# Side-chain substitutions in a minibinder against a KaiB domain-containing protein

The target is a KaiB domain-containing protein from Megalocytivirus, possibly a single domain of it, and the binder is a 92-residue miniprotein. Every structure and change in binding described here is computed, not measured.

Target sequence: MCDRMYAILYCSAESQHCDRLLQRLSDDAAALVGITVVNVDSADTRLWLQKTRPTVTAVPTLEICYFDGAIDIHVGLDPVCSFLGI

Starting design: GKYLVPAKIKGKFKSNILALVELKEDGSWKADILFEPPKGKKSVYFEADPSNENVKVEVEEKDDYYLITVKVKVEVDGEWYNLEATRRVKKQ

The starting design lays its β-strands against the target. Binder Leu4, Leu18, Leu34 and Tyr45 gather around Trp48 on a target helix, while binder Asp32 and Glu47 form salt bridges with target Lys51. Farther along, binder Tyr65, Arg88 and Lys90 meet Phe67 in a target loop.

Each variant carries binder substitutions and is compared with the template, the best design so far.

## Lysine 8 to arginine, leucine 20 to tryptophan, glutamate 36 to glutamine

This triple substitution boosts predicted affinity, and the variant becomes the template. Binder Leu20 meets only target Thr52, whereas the broad tryptophan ring also reaches Trp48 and Arg53. Binder Gln36 trades contact with target Val38 for a hydrogen bond to the Val37 backbone, while Arg8 loses the lysine's bond to the target Ile35 backbone. The wider aromatic contact plausibly helps, although no substitution is isolated.

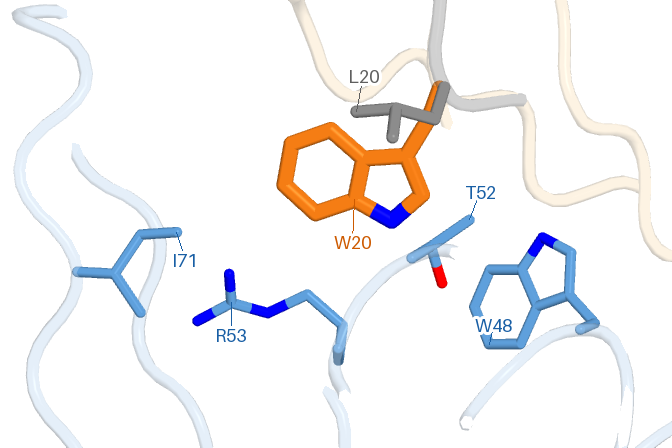
Leucine 20 to tryptophan beside target Trp48, Thr52, Arg53 and Ile71, with the old side chain gray, the new one orange and target residues blue. These views use one predicted model apiece and draw its polar contacts as dashes; the description keeps to bonds found in a majority of the models.

## Leucine 34 to isoleucine, glutamate 47 to aspartate

Modeled together, these substitutions appear to impair binding. Binder Ile34 keeps the leucine's contacts with target Thr45 and Trp48 and adds Asp44. Aspartate is one carbon shorter than glutamate, and binder Asp47 loses the salt bridge to target Lys51, suggesting that charge needs sufficient reach.

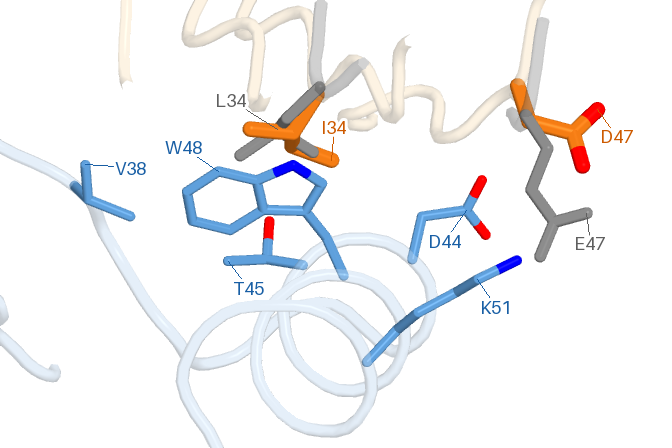
Leucine 34 to isoleucine and glutamate 47 to aspartate near target Thr45, Trp48 and Lys51.

## Serine 43 to glutamate, arginine 87 to valine

For predicted binding, this pair is neutral, and the template stands. Binder Glu43 forms hydrogen bonds to target Ser42 and Thr45, which the serine only grazes. Binder position 87 shifts from target Tyr6 to Met5, and Gln36 loses its bond to the target Val37 backbone. Gains and losses may cancel.

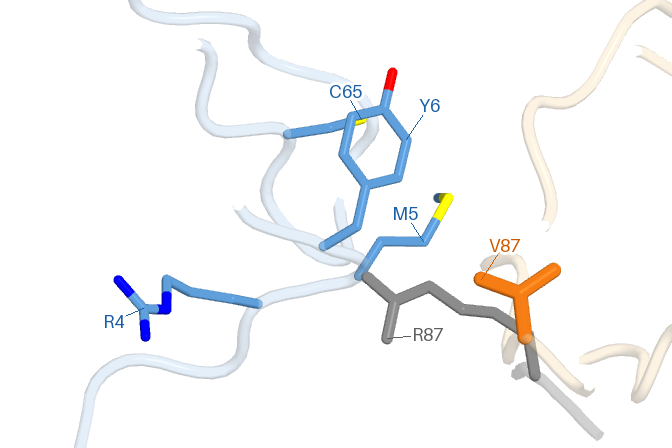
Arginine 87 to valine near target Arg4, Met5, Tyr6 and Cys65.

## Proline 6 to valine, leucine 34 to glutamate, glutamate 47 to serine

The computed outcome, relative to the template, is a large loss. The variant cannot be placed reliably, so only the old contacts offer clues. Binder Pro6 rests against target Tyr6, Glu34 would put a charge beside target Trp48, and Ser47 cannot form a salt bridge with target Lys51. Any of these changes could contribute.

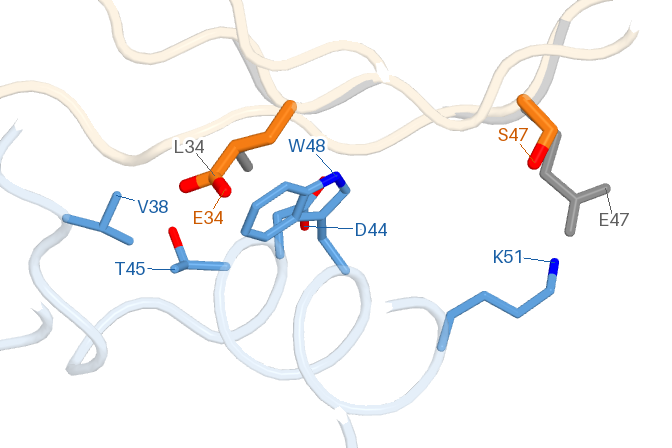
Leucine 34 to glutamate and glutamate 47 to serine, laid onto the template's pose near target Trp48 and Lys51.

## Arginine 8 to proline, leucine 34 to phenylalanine, arginine 88 to lysine

These substitutions severely compromise predicted affinity, again leaving the binding geometry uncertain. Proline lacks a backbone NH and may disrupt the binder's first strand, while phenylalanine may crowd the space beside target Thr45 and Trp48. The fate of binder position 88's contact with target Phe67 is unknown.

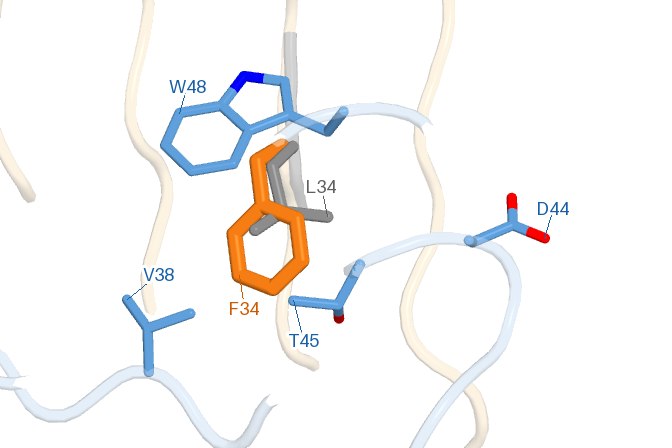
Leucine 34 to phenylalanine, laid onto the template's pose near target Thr45 and Trp48.

## Tyrosine 45 to tryptophan, glutamate 47 to glutamine

In the model, this pair appears to impair binding greatly. Binder Trp45 retains the tyrosine's contacts with target Asp44, Leu47 and Trp48 and extends to Lys51. Uncharged binder Gln47, however, gives up the salt bridge to that lysine, and binder Arg88 leaves target Phe67. The missing ion pair is a likely contributor, though the larger ring may also cost something.

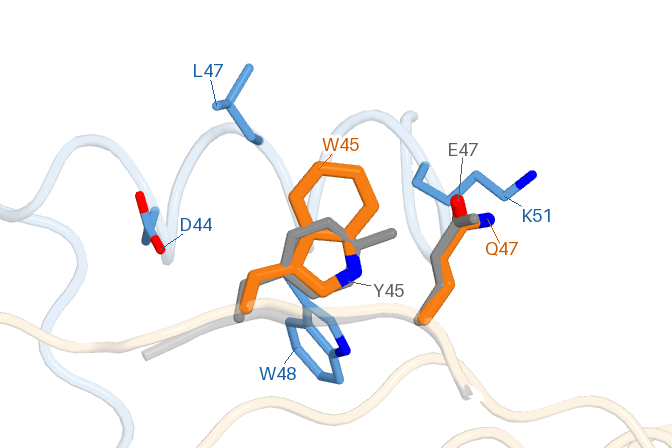
Tyrosine 45 to tryptophan and glutamate 47 to glutamine near target Asp44, Leu47, Trp48 and Lys51.

## Leucine 4 to tyrosine, leucine 18 to glutamine, arginine 88 to histidine

For predicted binding, this combination is detrimental, despite added contacts. Binder Tyr4 settles against target Tyr6, Ile8 and Cys65, and His88 hydrogen-bonds to target Arg4. But binder Gln18 brings a polar amide against target Val38 and Trp48, where leucine probably suits better, and binder Lys90 loses its backbone bond to target Phe67.

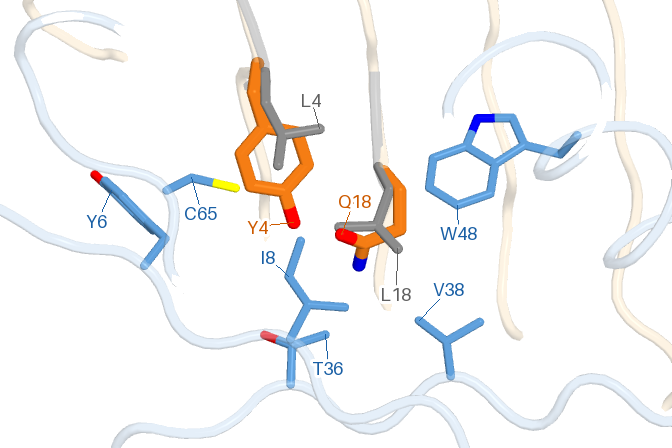
Leucine 18 to glutamine and leucine 4 to tyrosine near target Tyr6, Ile8, Val38 and Trp48.

## Isoleucine 33 to threonine, leucine 34 to valine

Against the template, the predicted result is a loss. Binder position 33 only brushes target Trp48 in either form, and Val34 still meets target Thr45 and Trp48. The smaller valine may fill that space less well, and binder Lys90 again loses its backbone bond, but the contacts give no clear explanation.

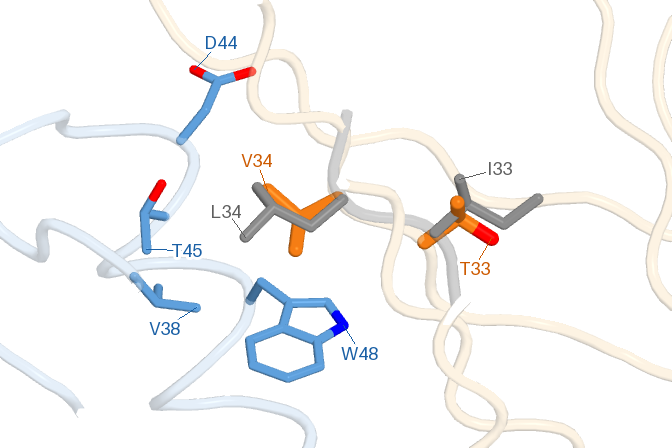
Leucine 34 to valine and isoleucine 33 to threonine near target Thr45 and Trp48.

## Lysine 12 to aspartate, lysine 14 to methionine, glutamate 25 to lysine

These loop substitutions raise predicted affinity and are carried forward. Binder positions 12 and 25 make no lasting target contact before or after. Binder Met14 reaches target Val37, which the lysine does not, and neighboring Phe13 now meets target Leu32 and Val37. A more hydrophobic loop may suit this nonpolar patch, though the charge changes could also matter.

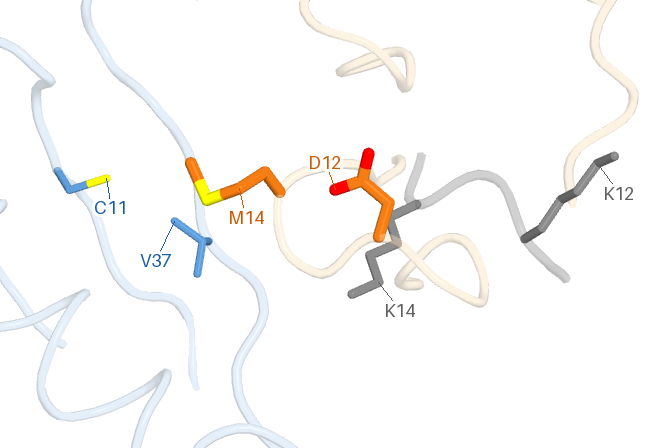
Lysine 14 to methionine and lysine 12 to aspartate near target Cys11 and Val37, with the old binder laid onto the new pose.

## Asparagine 16 to alanine

Modeled alone, asparagine 16 to alanine appears to enhance binding, and it joins the template. In the preceding template, binder Asn16 lies against target Thr36 and hydrogen-bonds to the Val37 backbone; alanine hardly reaches Thr36. Elsewhere, binder Leu4 gains target Tyr6. The lost contacts do not explain the gain, but the amide's hydrogen bond may not repay the cost of shedding its water.

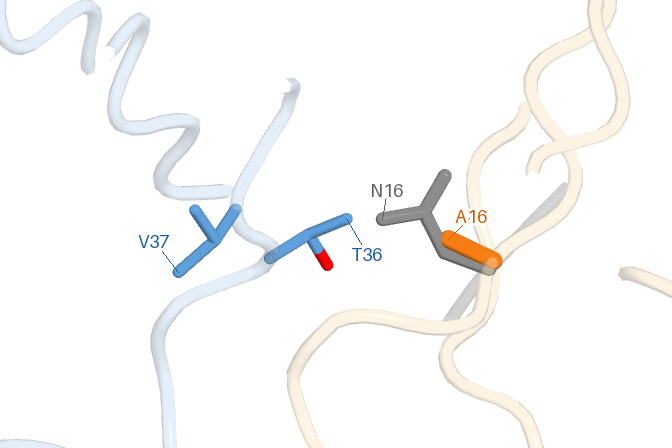
Asparagine 16 to alanine beside target Thr36 and Val37.

## Leucine 67 to phenylalanine

For predicted binding, leucine 67 to phenylalanine is detrimental. Binder Leu67 only skims target Asp3, and the phenylalanine makes no persistent target contact. Binder Leu4 also loses target Tyr6, so the effect may be indirect, with the larger ring disturbing the binder's own packing.

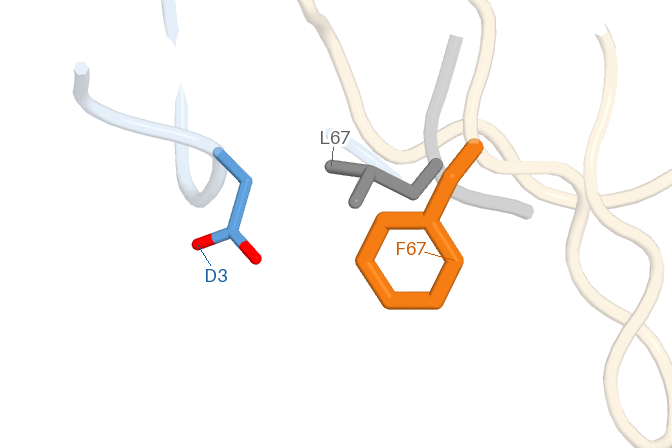
Leucine 67 to phenylalanine near target Asp3.

## Phenylalanine 13 to isoleucine, glutamine 36 to tyrosine, arginine 87 to lysine

Compared with the template, the computed outcome is a heavy loss. Binder Ile13 keeps target Leu32 but loses Val37. Binder Tyr36 gains target Thr45 and retains the backbone bond to Asn39, but not the one to Val37. Binder Lys87 still meets target Tyr6, while Trp20 loses target Arg53. A weaker hold around Val37 may account for part of the loss.

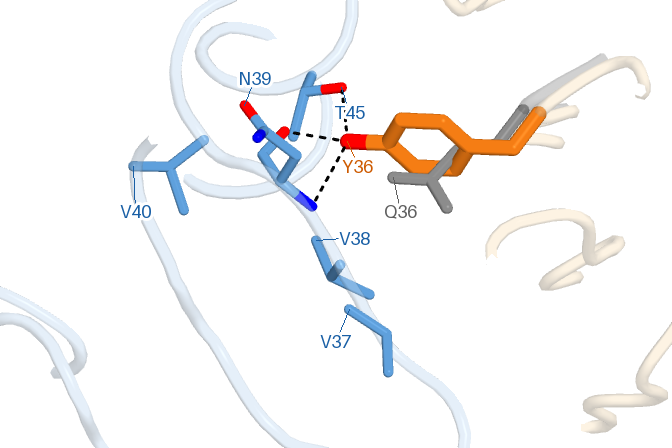
Glutamine 36 to tyrosine near target Val37, Val38, Asn39 and Thr45.

## Isoleucine 33 to methionine, tyrosine 45 to tryptophan, arginine 88 to isoleucine

This combination compromises predicted affinity. Binder Met33 remains peripheral, and Trp45 again extends to target Lys51. In this template, binder Arg88 forms a salt bridge with target Asp3, although it also lies near the like-charged Arg4; isoleucine exchanges these neighbors for Met5 and Phe67. Both Trp45 variants fare worse even though this one keeps Glu47, which casts suspicion on the tryptophan without isolating it.

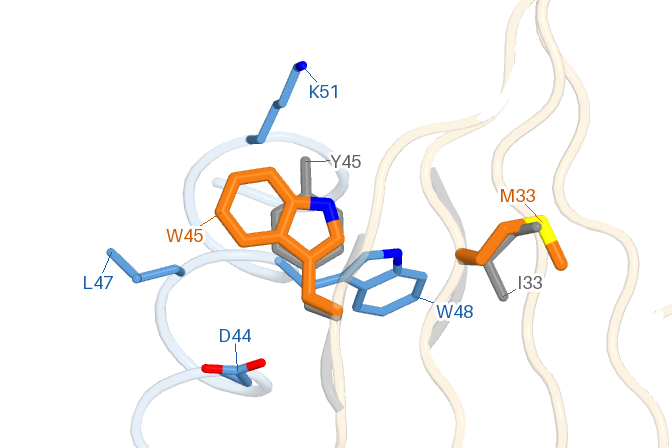
Tyrosine 45 to tryptophan and isoleucine 33 to methionine near target Leu47, Trp48 and Lys51.

## Leucine 4 to methionine, threonine 86 to serine

The modeled pair appears to enhance binding, and the variant becomes the template. Binder Met4 keeps the leucine's contacts with target Tyr6, Ile8 and Trp48 and adds Arg53, while position 86 loses only a glancing contact with target Asp3. Binder Pro6 also gains target Thr36. Methionine's long, flexible chain plausibly fits this site better, though the serine may contribute.

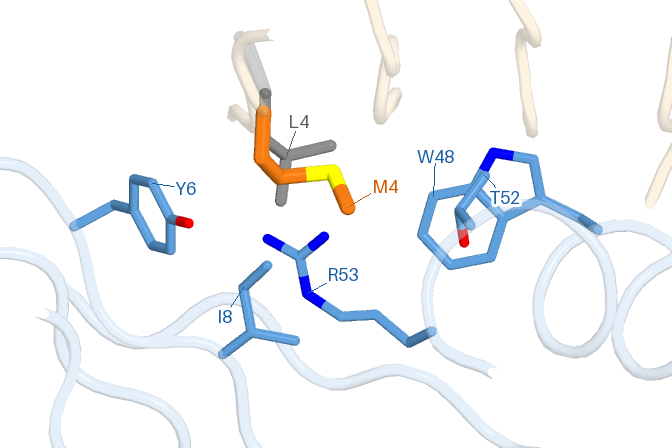
Leucine 4 to methionine among target Tyr6, Ile8, Trp48, Thr52 and Arg53.

## Methionine 4 to phenylalanine, glutamine 36 to leucine, valine 44 to proline

For predicted binding, these substitutions are detrimental. Like the earlier tyrosine, binder Phe4 lies against target Tyr6, Ile8 and Cys65, giving up the methionine's reach to Trp48 and Arg53. Binder Leu36 cannot make the glutamine's hydrogen bonds to the target backbone at Val37 and Asn39. Binder Pro44 stays marginal to the interface but may strain its strand.

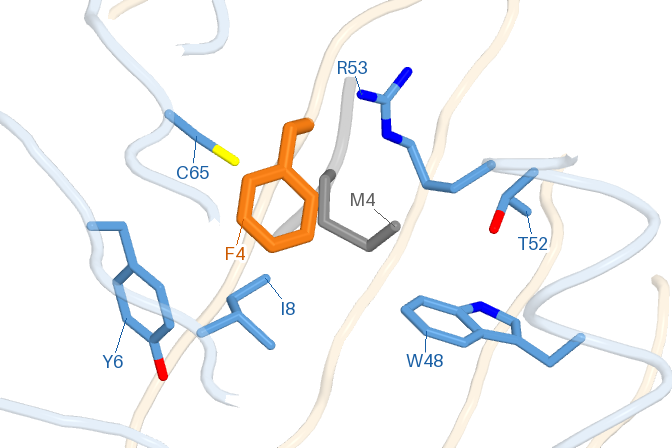
Methionine 4 to phenylalanine near target Tyr6, Ile8, Trp48, Arg53 and Cys65.

## Isoleucine 33 to phenylalanine, tyrosine 45 to phenylalanine

With the template as reference, the predicted outcome is a wash, and neither substitution is kept. Binder Phe33, like the isoleucine, only grazes target Trp48. Binder Phe45 preserves the backbone bond to target Asp44 and the contacts with Leu47 and Trp48, and adds Lys51. The tyrosine's hydroxyl therefore seems dispensable.

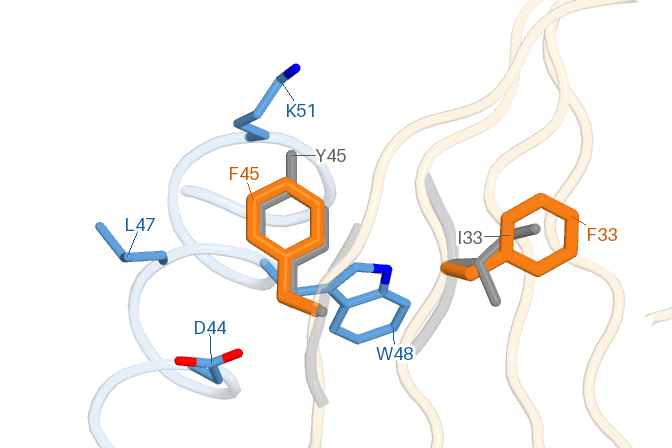
Tyrosine 45 to phenylalanine and isoleucine 33 to phenylalanine near target Asp44, Leu47, Trp48 and Lys51.

## The final design and the target's preferences

The best design is the variant that introduces Met4 and Ser86, and it also carries Arg8, Asp12, Met14, Ala16, Trp20, Lys25 and Gln36. Its interface is modeled confidently, and it is predicted to bind far better than the starting design.

Final design: GKYMVPARIKGDFMSAILAWVELKKDGSWKADILFQPPKGKKSVYFEADPSNENVKVEVEEKDDYYLITVKVKVEVDGEWYNLEASRRVKKQ

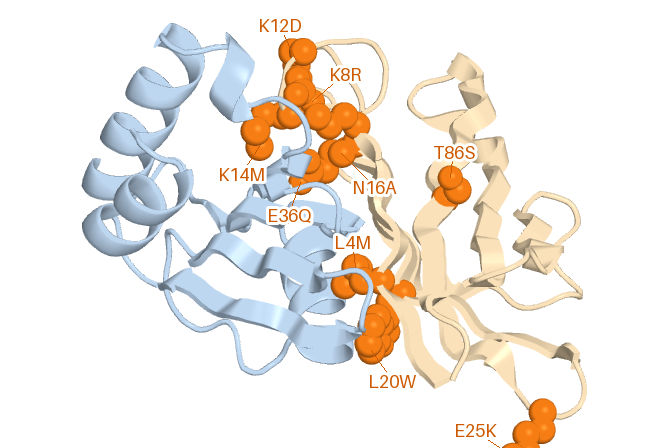
The final complex, with the target pale blue, the binder pale orange and side chains that differ from the start as orange spheres.

The predictions favor a hydrophobic cluster around target Trp48: flexible methionine at binder position 4, leucines at 18 and 34, and tyrosine or phenylalanine at 45, with Trp20 covering target Thr52 and Arg53. Beside this cluster, binder Asp32 and the longer Glu47 pair with target Lys51. Along the target strand containing Val37, the favored design offers glutamine at binder position 36 for backbone hydrogen bonds, a nonpolar loop at 13 and 14, and a small alanine at 16. Binder Tyr65, Arg88 and Lys90 hold target Phe67.

The predictions disfavor phenylalanine at binder position 67. They also argue against shortening or neutralizing Glu47, replacing Leu34 or Arg88, putting a ring at 4 or tryptophan at 45, and exchanging Gln36 for leucine or tyrosine, although these cautions rest on combined substitutions and are less certain.